Designing a minibinder against a bacterial YCII-related protein

The target is a bacterial YCII-related domain-containing protein, possibly one domain of it: MKKFLVLYQSTVPASEQMRHATPEQAKAGMDAWMSWAGRVGSGIVDMGSPVAAAAKLTGQDQIGAGNSQVGGYSILQAESKDALMGLLKNHPHFMAPGASIEVFEFLPMPGM

The starting binder is a 64-residue miniprotein: GLLFMIDPPGYNAADGKYYFQIVILDEDTGTETVRKYSADSIEELRRKLDEAVEELLRLIEENR

Predicted starting complex, target first:
């Protein structure tokens, strides 16, 4: 099994996307995420959390506003990158504005 | 009016549970109410979501 960091990106902050005018709209989004989780099952190591860009440090005392489009993450496991792409098929995140998903494979630590 | 904010479901390996929460914002008063839910499985969590949504719909009707 290989582990992957999965970053969910959108042009609209996660906090704004989570705002809903009706409980039915909120339920529909949650149902889609829960259905995805059920399909992936043990492929989920950490289902993750929504996040907001908070800050960016670019030097010693250089602190700026965060401008990343990352609004959430998950940690998944799969036998290969191709298998991982299968787990991300029809992912609910693609409903978000300007949605993309970036995937990073965890590197093995030498001697560990 | 009322706005609803619902986080995507999360999982905590430390207790082995899935969670979500609902934040209810009364736009007229600025009051926020947080309701938290957890379960041992996705199937149980979905049932709690269904129940939470039914309760919210009843509250909206009662406060029209």
């Amino acid at each position: 099994m290989k582990k992957f960091l999965v970053l969910y990106q959108s042009t609209v902050p996660a906090s704004e996307q989570m705002r809903h005018a009706t409980p039915e709209q909120a339920k529909a989004g949650m149902d889609a995420w829960m259905s995805w989780a059920g399909r992936v099952g043990s492929g989920i190591v950490d289902m993750g959390s929504p996040v907001a860009a908070a800050a960016k440090l670019t030097g010693q005392d250089q602190i700026g506003a965060g401008n990343s489009q990352v609004g959430g993450y998950s940690i998944l496991q799969a036998e290969s990158k191709d298998a991982l792409m299968g787990l991300l098929k029809n992912h609910p995140h693609f409903m978000a504005p300007g949605a993309s998903i970036e995937v990073f494979e965890f590197l093995p630590m030498p001697g560990m | 009016g009322l706005l609803f904010m619902i986080d995507p479901p999360g999982y905590n390996a430390a207790d082995g549970k899935y969670y979500f929460q609902i934040v209810i914002l009364d736009e007229d008063t600025g009051t926020e109410t947080v309701r938290k839910y957890s379960a041992d499985s996705i199937e149980e969590l979905r049932r709690k979501l269904d129940e939470a949504v039914e309760e919210l719909l009843r509250l909206i009707e009662e406060n029209r």

The site is largely helical. It includes a greasy patch formed by the target's Met30, Trp33 and Met34, the charged Glu24, Lys27 and Asp31, and a loop running from Asp46 to Pro50. The binder meets it with strands, loops and a helix. All structures and outcomes here are computed, with binding judged from predicted complexes rather than measured. Each round makes substitutions in the best binder so far, called the reference.

Is a variant with methionine in place of Pro9 and valine in place of Ile60 a poorer binder than the reference? Prediction: no, it is about equivalent, and the reference stays. In the binder's loop, Met9 still touches the target's Met30, Met34 and Met47 but gives up Trp33. On the helix, the shorter Val60 loses its hold on the target's Pro23. Neither lost contact seems essential.

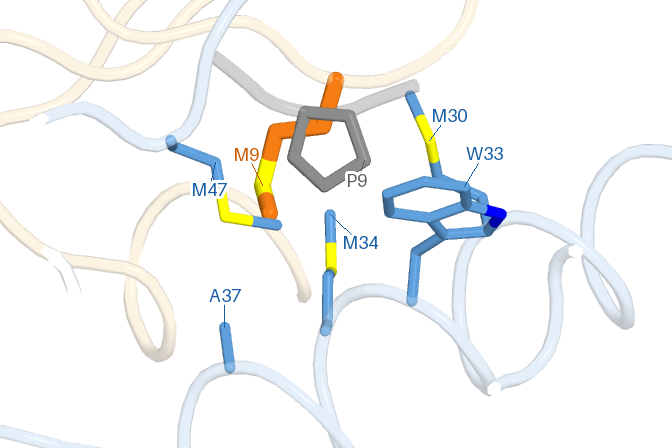
Methionine in place of Pro9 near the target's Met30, Trp33, Met34 and Met47, with the old side chain gray, the new one orange and target residues blue. Only one of the repeated predictions is pictured each time, with dashes for its possible hydrogen bonds; the description keeps to bonds found in a majority of the models.

Does isoleucine in place of Leu3, with asparagine in place of Leu45, bring about stronger binding? Prediction: no, binding weakens, and the variant cannot be placed reliably on the target. Leu3, in the first strand, only grazes the target, while Leu45 in the helix rests against its Met34. A polar amide plausibly suits that methionine poorly, though either substitution could be responsible.

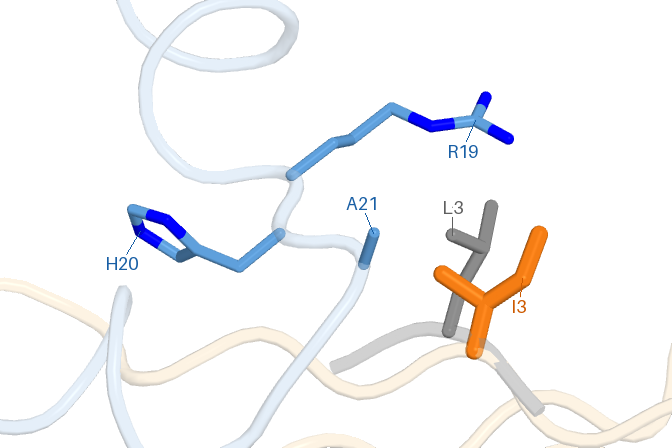
Isoleucine in place of Leu3, overlaid on the reference pose by the target's Arg19, His20 and Ala21.

How is the favourability of binding affected by lysine in place of both Phe4 and Leu49? Prediction: it goes down, and no dependable complex emerges. In the reference, Phe4 lies against the target's Thr22 and Pro23, and Leu49 against its Lys27, Met30 and Met34. Charges probably fit badly on these largely nonpolar surfaces.

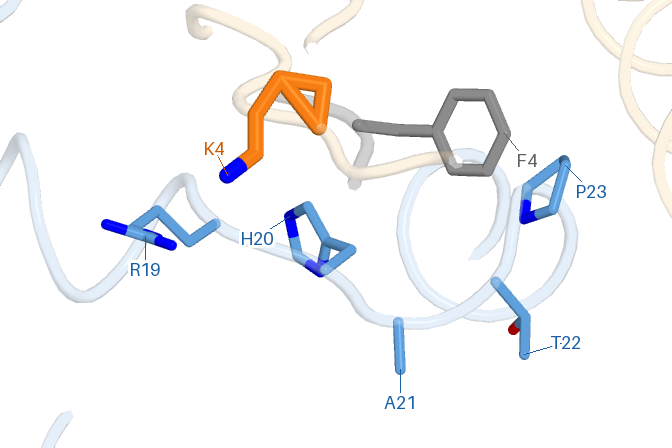
Lysine in place of Phe4, overlaid on the reference pose by the target's Arg19 to Pro23.

Is asparagine in place of Phe4, with proline in place of Leu25, deleterious to binding? Prediction: yes, and the binding geometry becomes uncertain. Asparagine removes the ring that meets the target's Pro23. Leu25 only brushes the target's Arg19, but it sits in the third strand, where proline's lack of a backbone NH could disturb the fold.

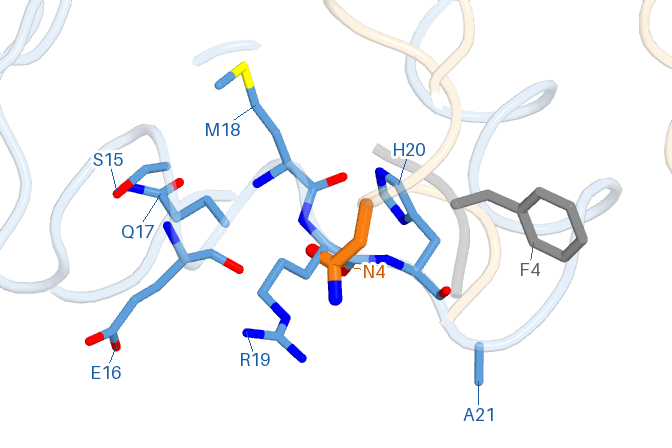
Asparagine in place of Phe4, overlaid on the reference pose by the target's Ser15 to Ala21.

Is tryptophan in place of Phe4, with valine in place of Leu25, likely to hurt the interaction? Prediction: no, it probably stays the same, so the reference is kept. Trp4 lacks the backbone hydrogen bond to the target's His20 but spreads over its Ala21, Thr22, Pro23 and Ala26. Val25 makes no lasting contact. Position 4 appears to have room for a larger hydrophobic ring.

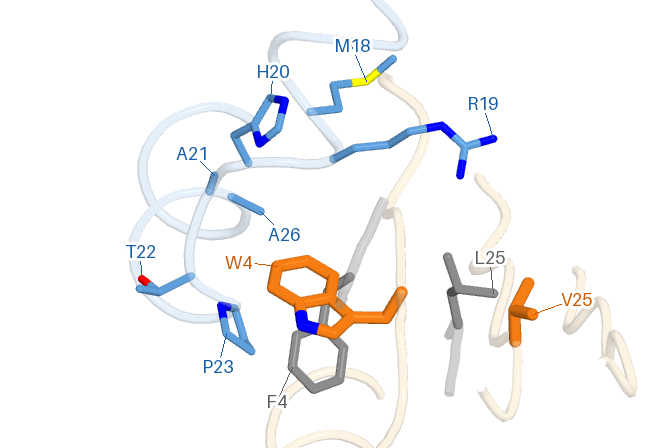
Tryptophan in place of Phe4 and valine in place of Leu25, with the target's Met18 to Pro23 and Ala26.

Does isoleucine in place of Pro8 make a poorer binder? Prediction: no, an equivalent one, and the reference is unchanged. This loop residue keeps the target's Pro50 but lets go of Trp33, and the binder's Phe4, Leu56 and Leu57 also shed contacts. Alone, this exchange of nonpolar side chains offers no evident gain.

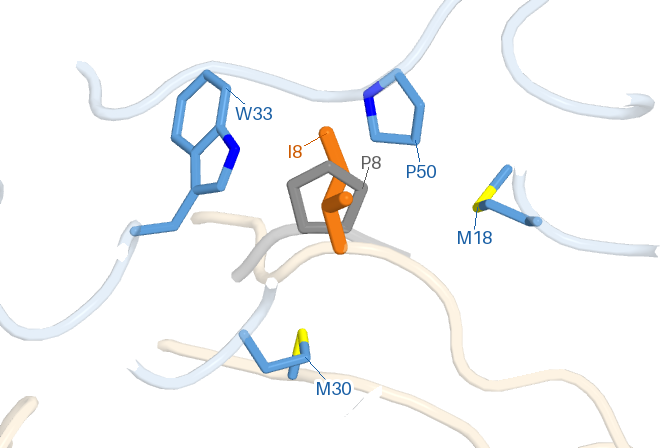
Isoleucine in place of Pro8, with the target's Met30, Trp33 and Pro50.

Does binding strengthen with lysine in place of Met5, isoleucine in place of Pro8, arginine in place of Ala13 and leucine in place of Ile42? Prediction: yes, and this variant becomes the reference. Ile8 now touches the target's Trp33, Ser49 and Pro50. Arg13 hydrogen bonds to the backbone of the target's Val45, from a loop position that had no stable contact. Lys5 keeps the target's Met18 but loses Arg19, which gains a salt bridge to the binder's Glu27, and Leu42 keeps Met34 but loses Ala37. Since Ile8 alone looks neutral, the benefit presumably needs at least one of its companions.

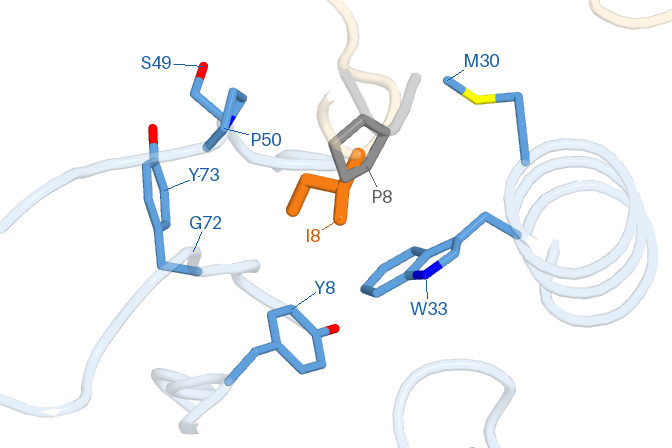
Isoleucine in place of Pro8, with the target's Tyr8, Trp33, Ser49 and Pro50.

What happens to the favourability of binding with tyrosine in place of Asp50 and lysine in place of Leu57? Prediction: it goes up greatly, and both substitutions are carried forward. Asp50 forms a salt bridge with the target's Lys27 but lies near its acidic Asp31. The uncharged Tyr50 leans on both and hydrogen bonds to Asp31. Further along the helix, Lys57 keeps leucine's contact with the target's Pro23 and adds a salt bridge to Glu24. Better charge matching is a likely explanation, though the two effects cannot be separated.

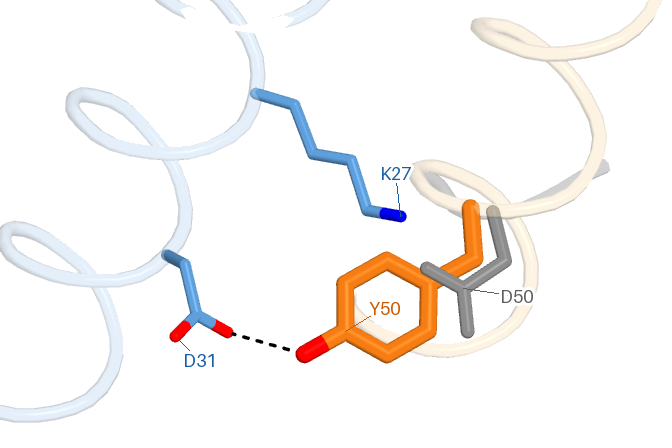
Tyrosine in place of Asp50, with the target's Lys27 and Asp31.

Is it deleterious to put arginine in place of Leu45, glutamate in place of Arg46, phenylalanine in place of Val53 and valine in place of Lys57? Prediction: yes, severely, leaving no credible bound arrangement. These helix substitutions remove the salt bridges to the target's Asp31 and Glu24, put charge beside its Met34 and add bulk by its Pro23 and Lys27. Any of them could contribute.

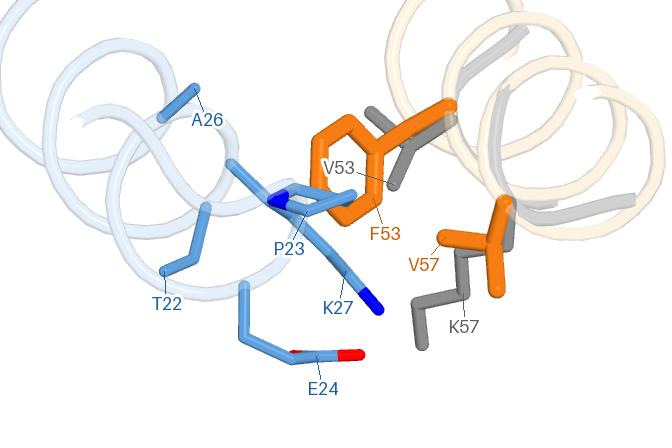
Phenylalanine in place of Val53 and valine in place of Lys57, overlaid on the reference pose by the target's Pro23, Glu24 and Lys27.

Is tyrosine in place of both Ile8 and Lys57 likely to hurt the interaction? Prediction: yes, badly. Tyr8 in the binder retains the target's Trp33 but loses Ser49 and Pro50. Tyr57 still touches the target's Pro23 and Glu24, but a hydrogen bond replaces the salt bridge. Both a poorer loop fit and the missing charge may matter.

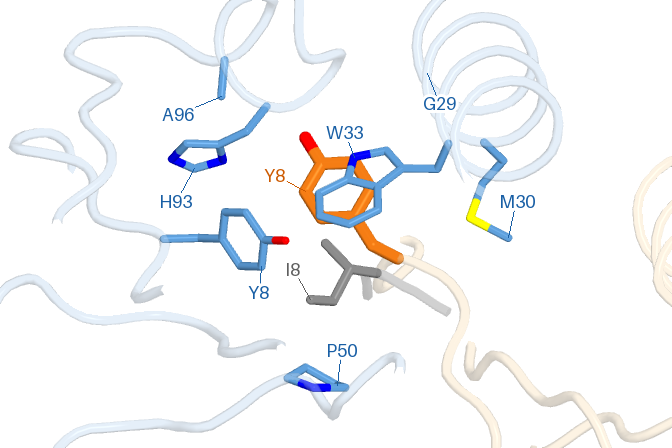
Tyrosine in place of Ile8, with the target's Tyr8, Met30, Trp33 and Pro50.

Is the binder poorer with tyrosine in place of Arg13, leucine in place of Phe20, tyrosine in place of Arg46 and tryptophan in place of Val53? Prediction: yes, much poorer, and its position on the target is unresolved. The variant gives up the arginines that reach the target's Val45 and Asp31, removes a strand's aromatic ring from its Met30 and may crowd its Pro23. No single cause can be picked out.

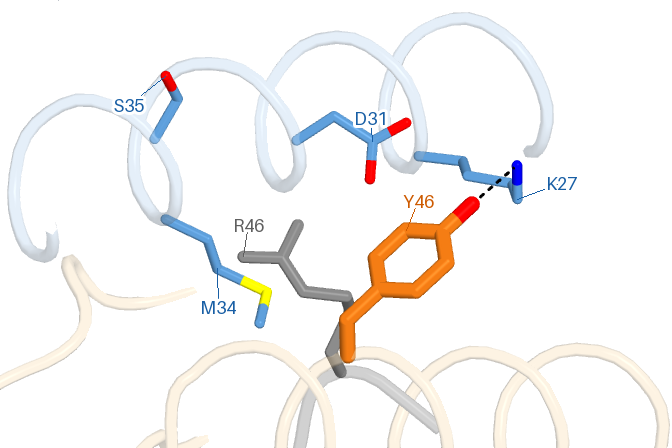
Tyrosine in place of Arg46, overlaid on the reference pose by the target's Asp31, Met34 and Ser35.

Does lysine in place of Val53 bring about stronger binding? Prediction: no, binding weakens sharply, with no trustworthy complex. Val53 nestles against the target's Pro23 and Lys27, where a lysine would add length and a like charge. With phenylalanine and tryptophan also appearing only in losing variants, this helix position seems to prefer something small and nonpolar.

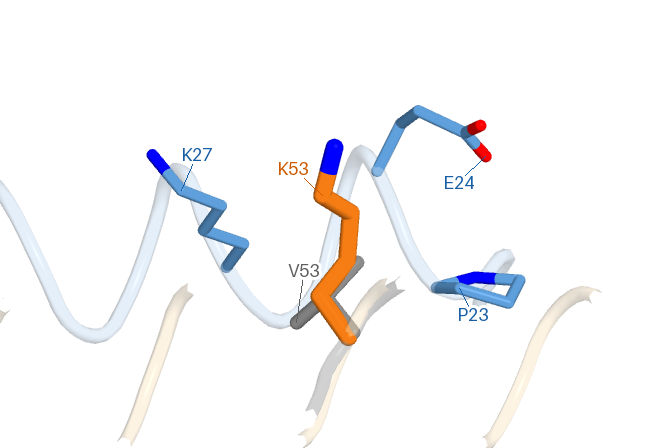
Lysine in place of Val53, overlaid on the reference pose by the target's Pro23, Glu24 and Lys27.

How does arginine in place of Tyr11 affect the favourability of binding? Prediction: it goes up, and Arg11 joins the reference. Tyr11, in the second strand, makes a backbone hydrogen bond with the target's Gly48, whereas Arg11 lies against its Met47 in this model. Arginine's long aliphatic stem can suit a methionine, but that exchange does not clearly explain the gain.

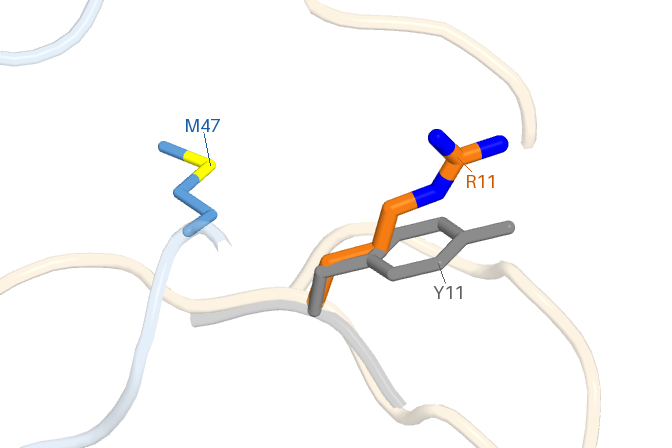
Arginine in place of Tyr11, with the target's Met47.

Is tyrosine in place of Phe4, with phenylalanine in place of Ile8, deleterious? Prediction: yes, strongly. Tyr4 hydrogen bonds to the backbone of the target's Ala21 and Thr22 but no longer lies against Ala21 or Ala26. Phe8 keeps isoleucine's partners and also reaches the target's Tyr8 and Gly72, while the binder's Phe20 slips off Met34. The contacts do not account for so large a drop, a reminder that touching more need not mean fitting better.

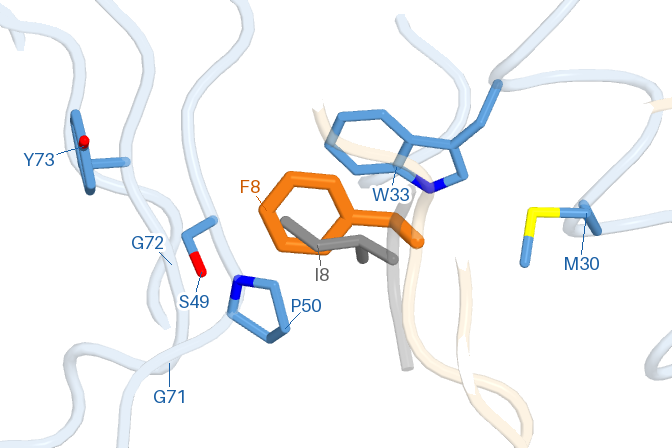
Phenylalanine in place of Ile8, with the target's Trp33, Ser49, Pro50 and Gly72.

Is aspartate in place of Arg46 likely to hurt the interaction? Prediction: yes, greatly, and the variant finds no convincing placement. The binder's Arg46 forms a salt bridge with the target's Asp31, hydrogen bonds to that residue's backbone and to Ser35, and lies along Met34. A short acid probably cannot replace these links and would repel Asp31. Here a lone substitution points to the arginine as an anchor.

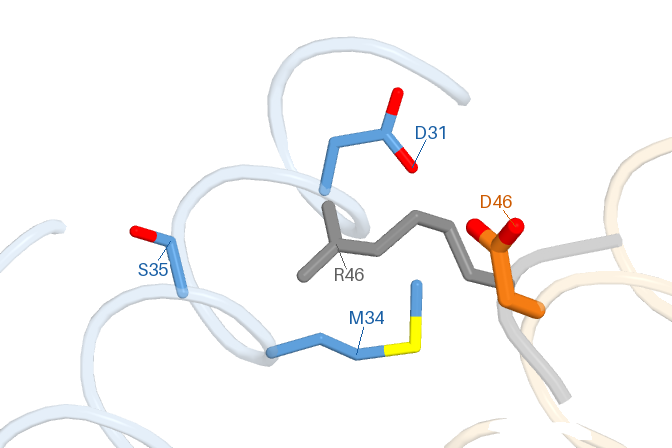
Aspartate in place of Arg46, overlaid on the reference pose by the target's Asp31, Met34 and Ser35.

Does phenylalanine in place of Tyr19 make a poorer binder? Prediction: no, a better one, which becomes the reference. Tyr19, in the third strand, hydrogen bonds to the target's Ser49. Without the hydroxyl, the ring settles against Ser49 and Pro50. Close nonpolar contact seems to be worth more here than the hydrogen bond.

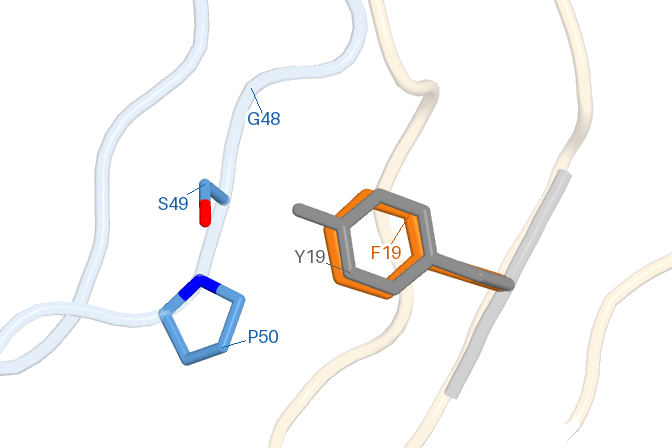
Phenylalanine in place of Tyr19, with the target's Gly48, Ser49 and Pro50.

Does stronger binding result from tyrosine in place of both Phe4 and Phe20, valine in place of Ile8 and glutamate in place of Lys57? Prediction: no, it is far weaker. Tyr4 only skims the target, and Tyr20 keeps its Met30 but loses Met34. Val8 holds the target's Trp33 and Pro50 but misses Tyr8, Ser49 and Gly72, which Ile8 reaches in the current reference. Glu57 forfeits the salt bridge to the target's Glu24. The damage may well be shared.

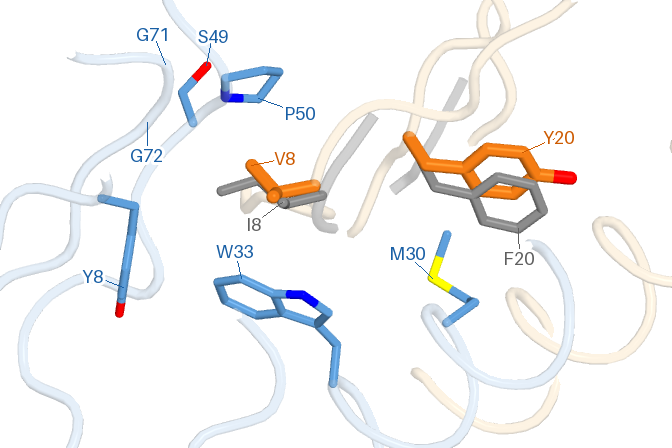
Valine in place of Ile8 and tyrosine in place of Phe20, with the target's Tyr8, Met30, Trp33 and Pro50.

How is the favourability of binding affected by proline in place of Ile8 and isoleucine in place of Leu42? Prediction: it goes down. With these starting residues restored, Pro8 touches only the target's Trp33, and Ile42 meets its Met34 and Met47 instead of Ala37. The binder's Arg46 also loses hydrogen bonds. At least one of Ile8 and Leu42 therefore seems useful in this setting.

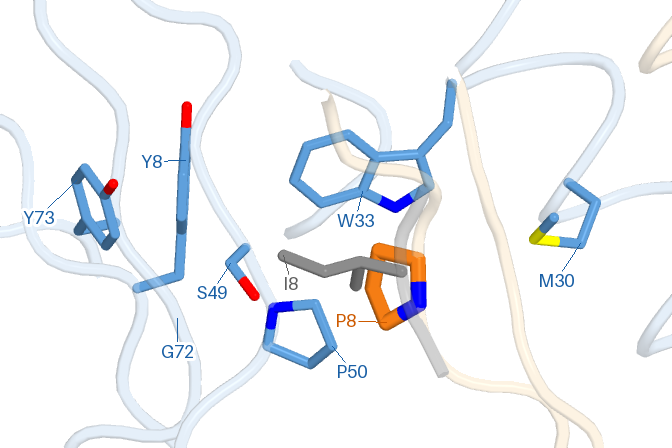
Proline in place of Ile8, with the target's Tyr8, Trp33, Ser49 and Pro50.

Is valine in place of Ile6, with glutamate in place of Arg13, deleterious to binding? Prediction: yes, markedly. Val6, in the first strand, keeps the target's Ala26 and Met30. In the current reference Arg13 forms a salt bridge with the target's Asp46, and Glu13 sets a like charge there instead. That reversal is the likelier cause, though it is not tested alone.

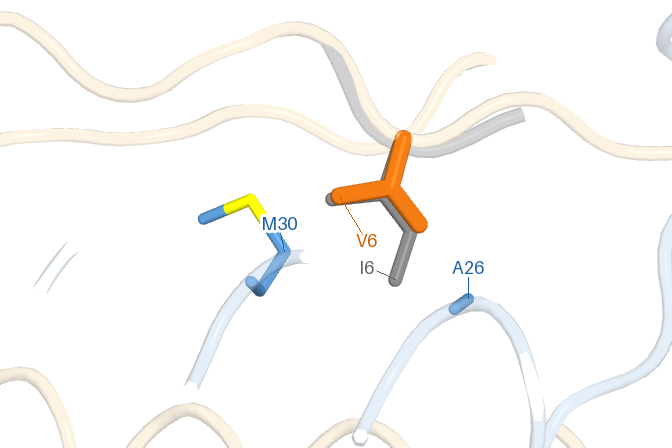
Valine in place of Ile6, with the target's Ala26 and Met30.

The best design is the reference established by Phe19. It also carries Lys5, Ile8, Arg11, Arg13, Leu42, Tyr50 and Lys57, and is predicted to bind far better than the start, with a confidently modelled interface.

Its sequence is: GLLFKIDIPGRNRADGKYFFQIVILDEDTGTETVRKYSADSLEELRRKLYEAVEELKRLIEENR

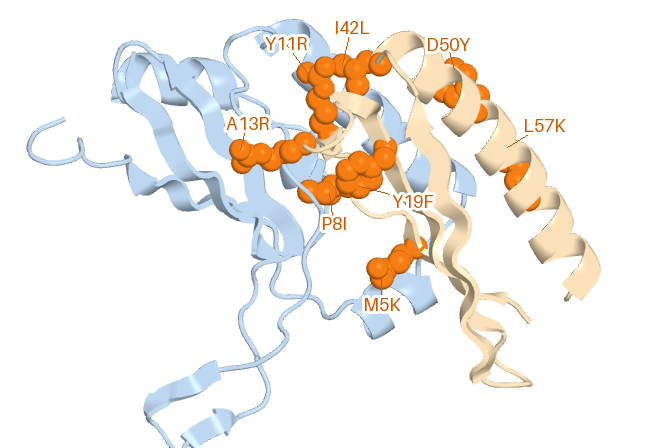
The whole final complex, with the target pale blue, the binder pale orange and side chains that differ from the start as orange spheres.

For this target, the predictions favor a nonpolar centre. The binder's Ile6, Pro9, Phe20, Leu45 and Leu49 cover the target's Met30 and Met34, while Ile8 and Phe19 meet its Ser49 and Pro50. Around the target's Pro23, they favor a hydrophobic ring at binder position 4 and a compact valine at 53. The target's acids call for complementary partners: Arg46 and the uncharged Tyr50 for Asp31, Lys57 for Glu24 and Arg13 for Asp46. Arginine is also preferred over tyrosine at binder position 11, beside the target's Met47.

The clearest things to avoid are aspartate at binder position 46 and lysine at 53, each predicted to be very costly alone. On the weaker evidence of combined substitutions, the predictions also disfavor acids at 13 and 57, polar or charged side chains at 4, 45 and 49, tyrosine at 4 and 20, aromatic rings at 8 and 53, and proline in the strand at 25.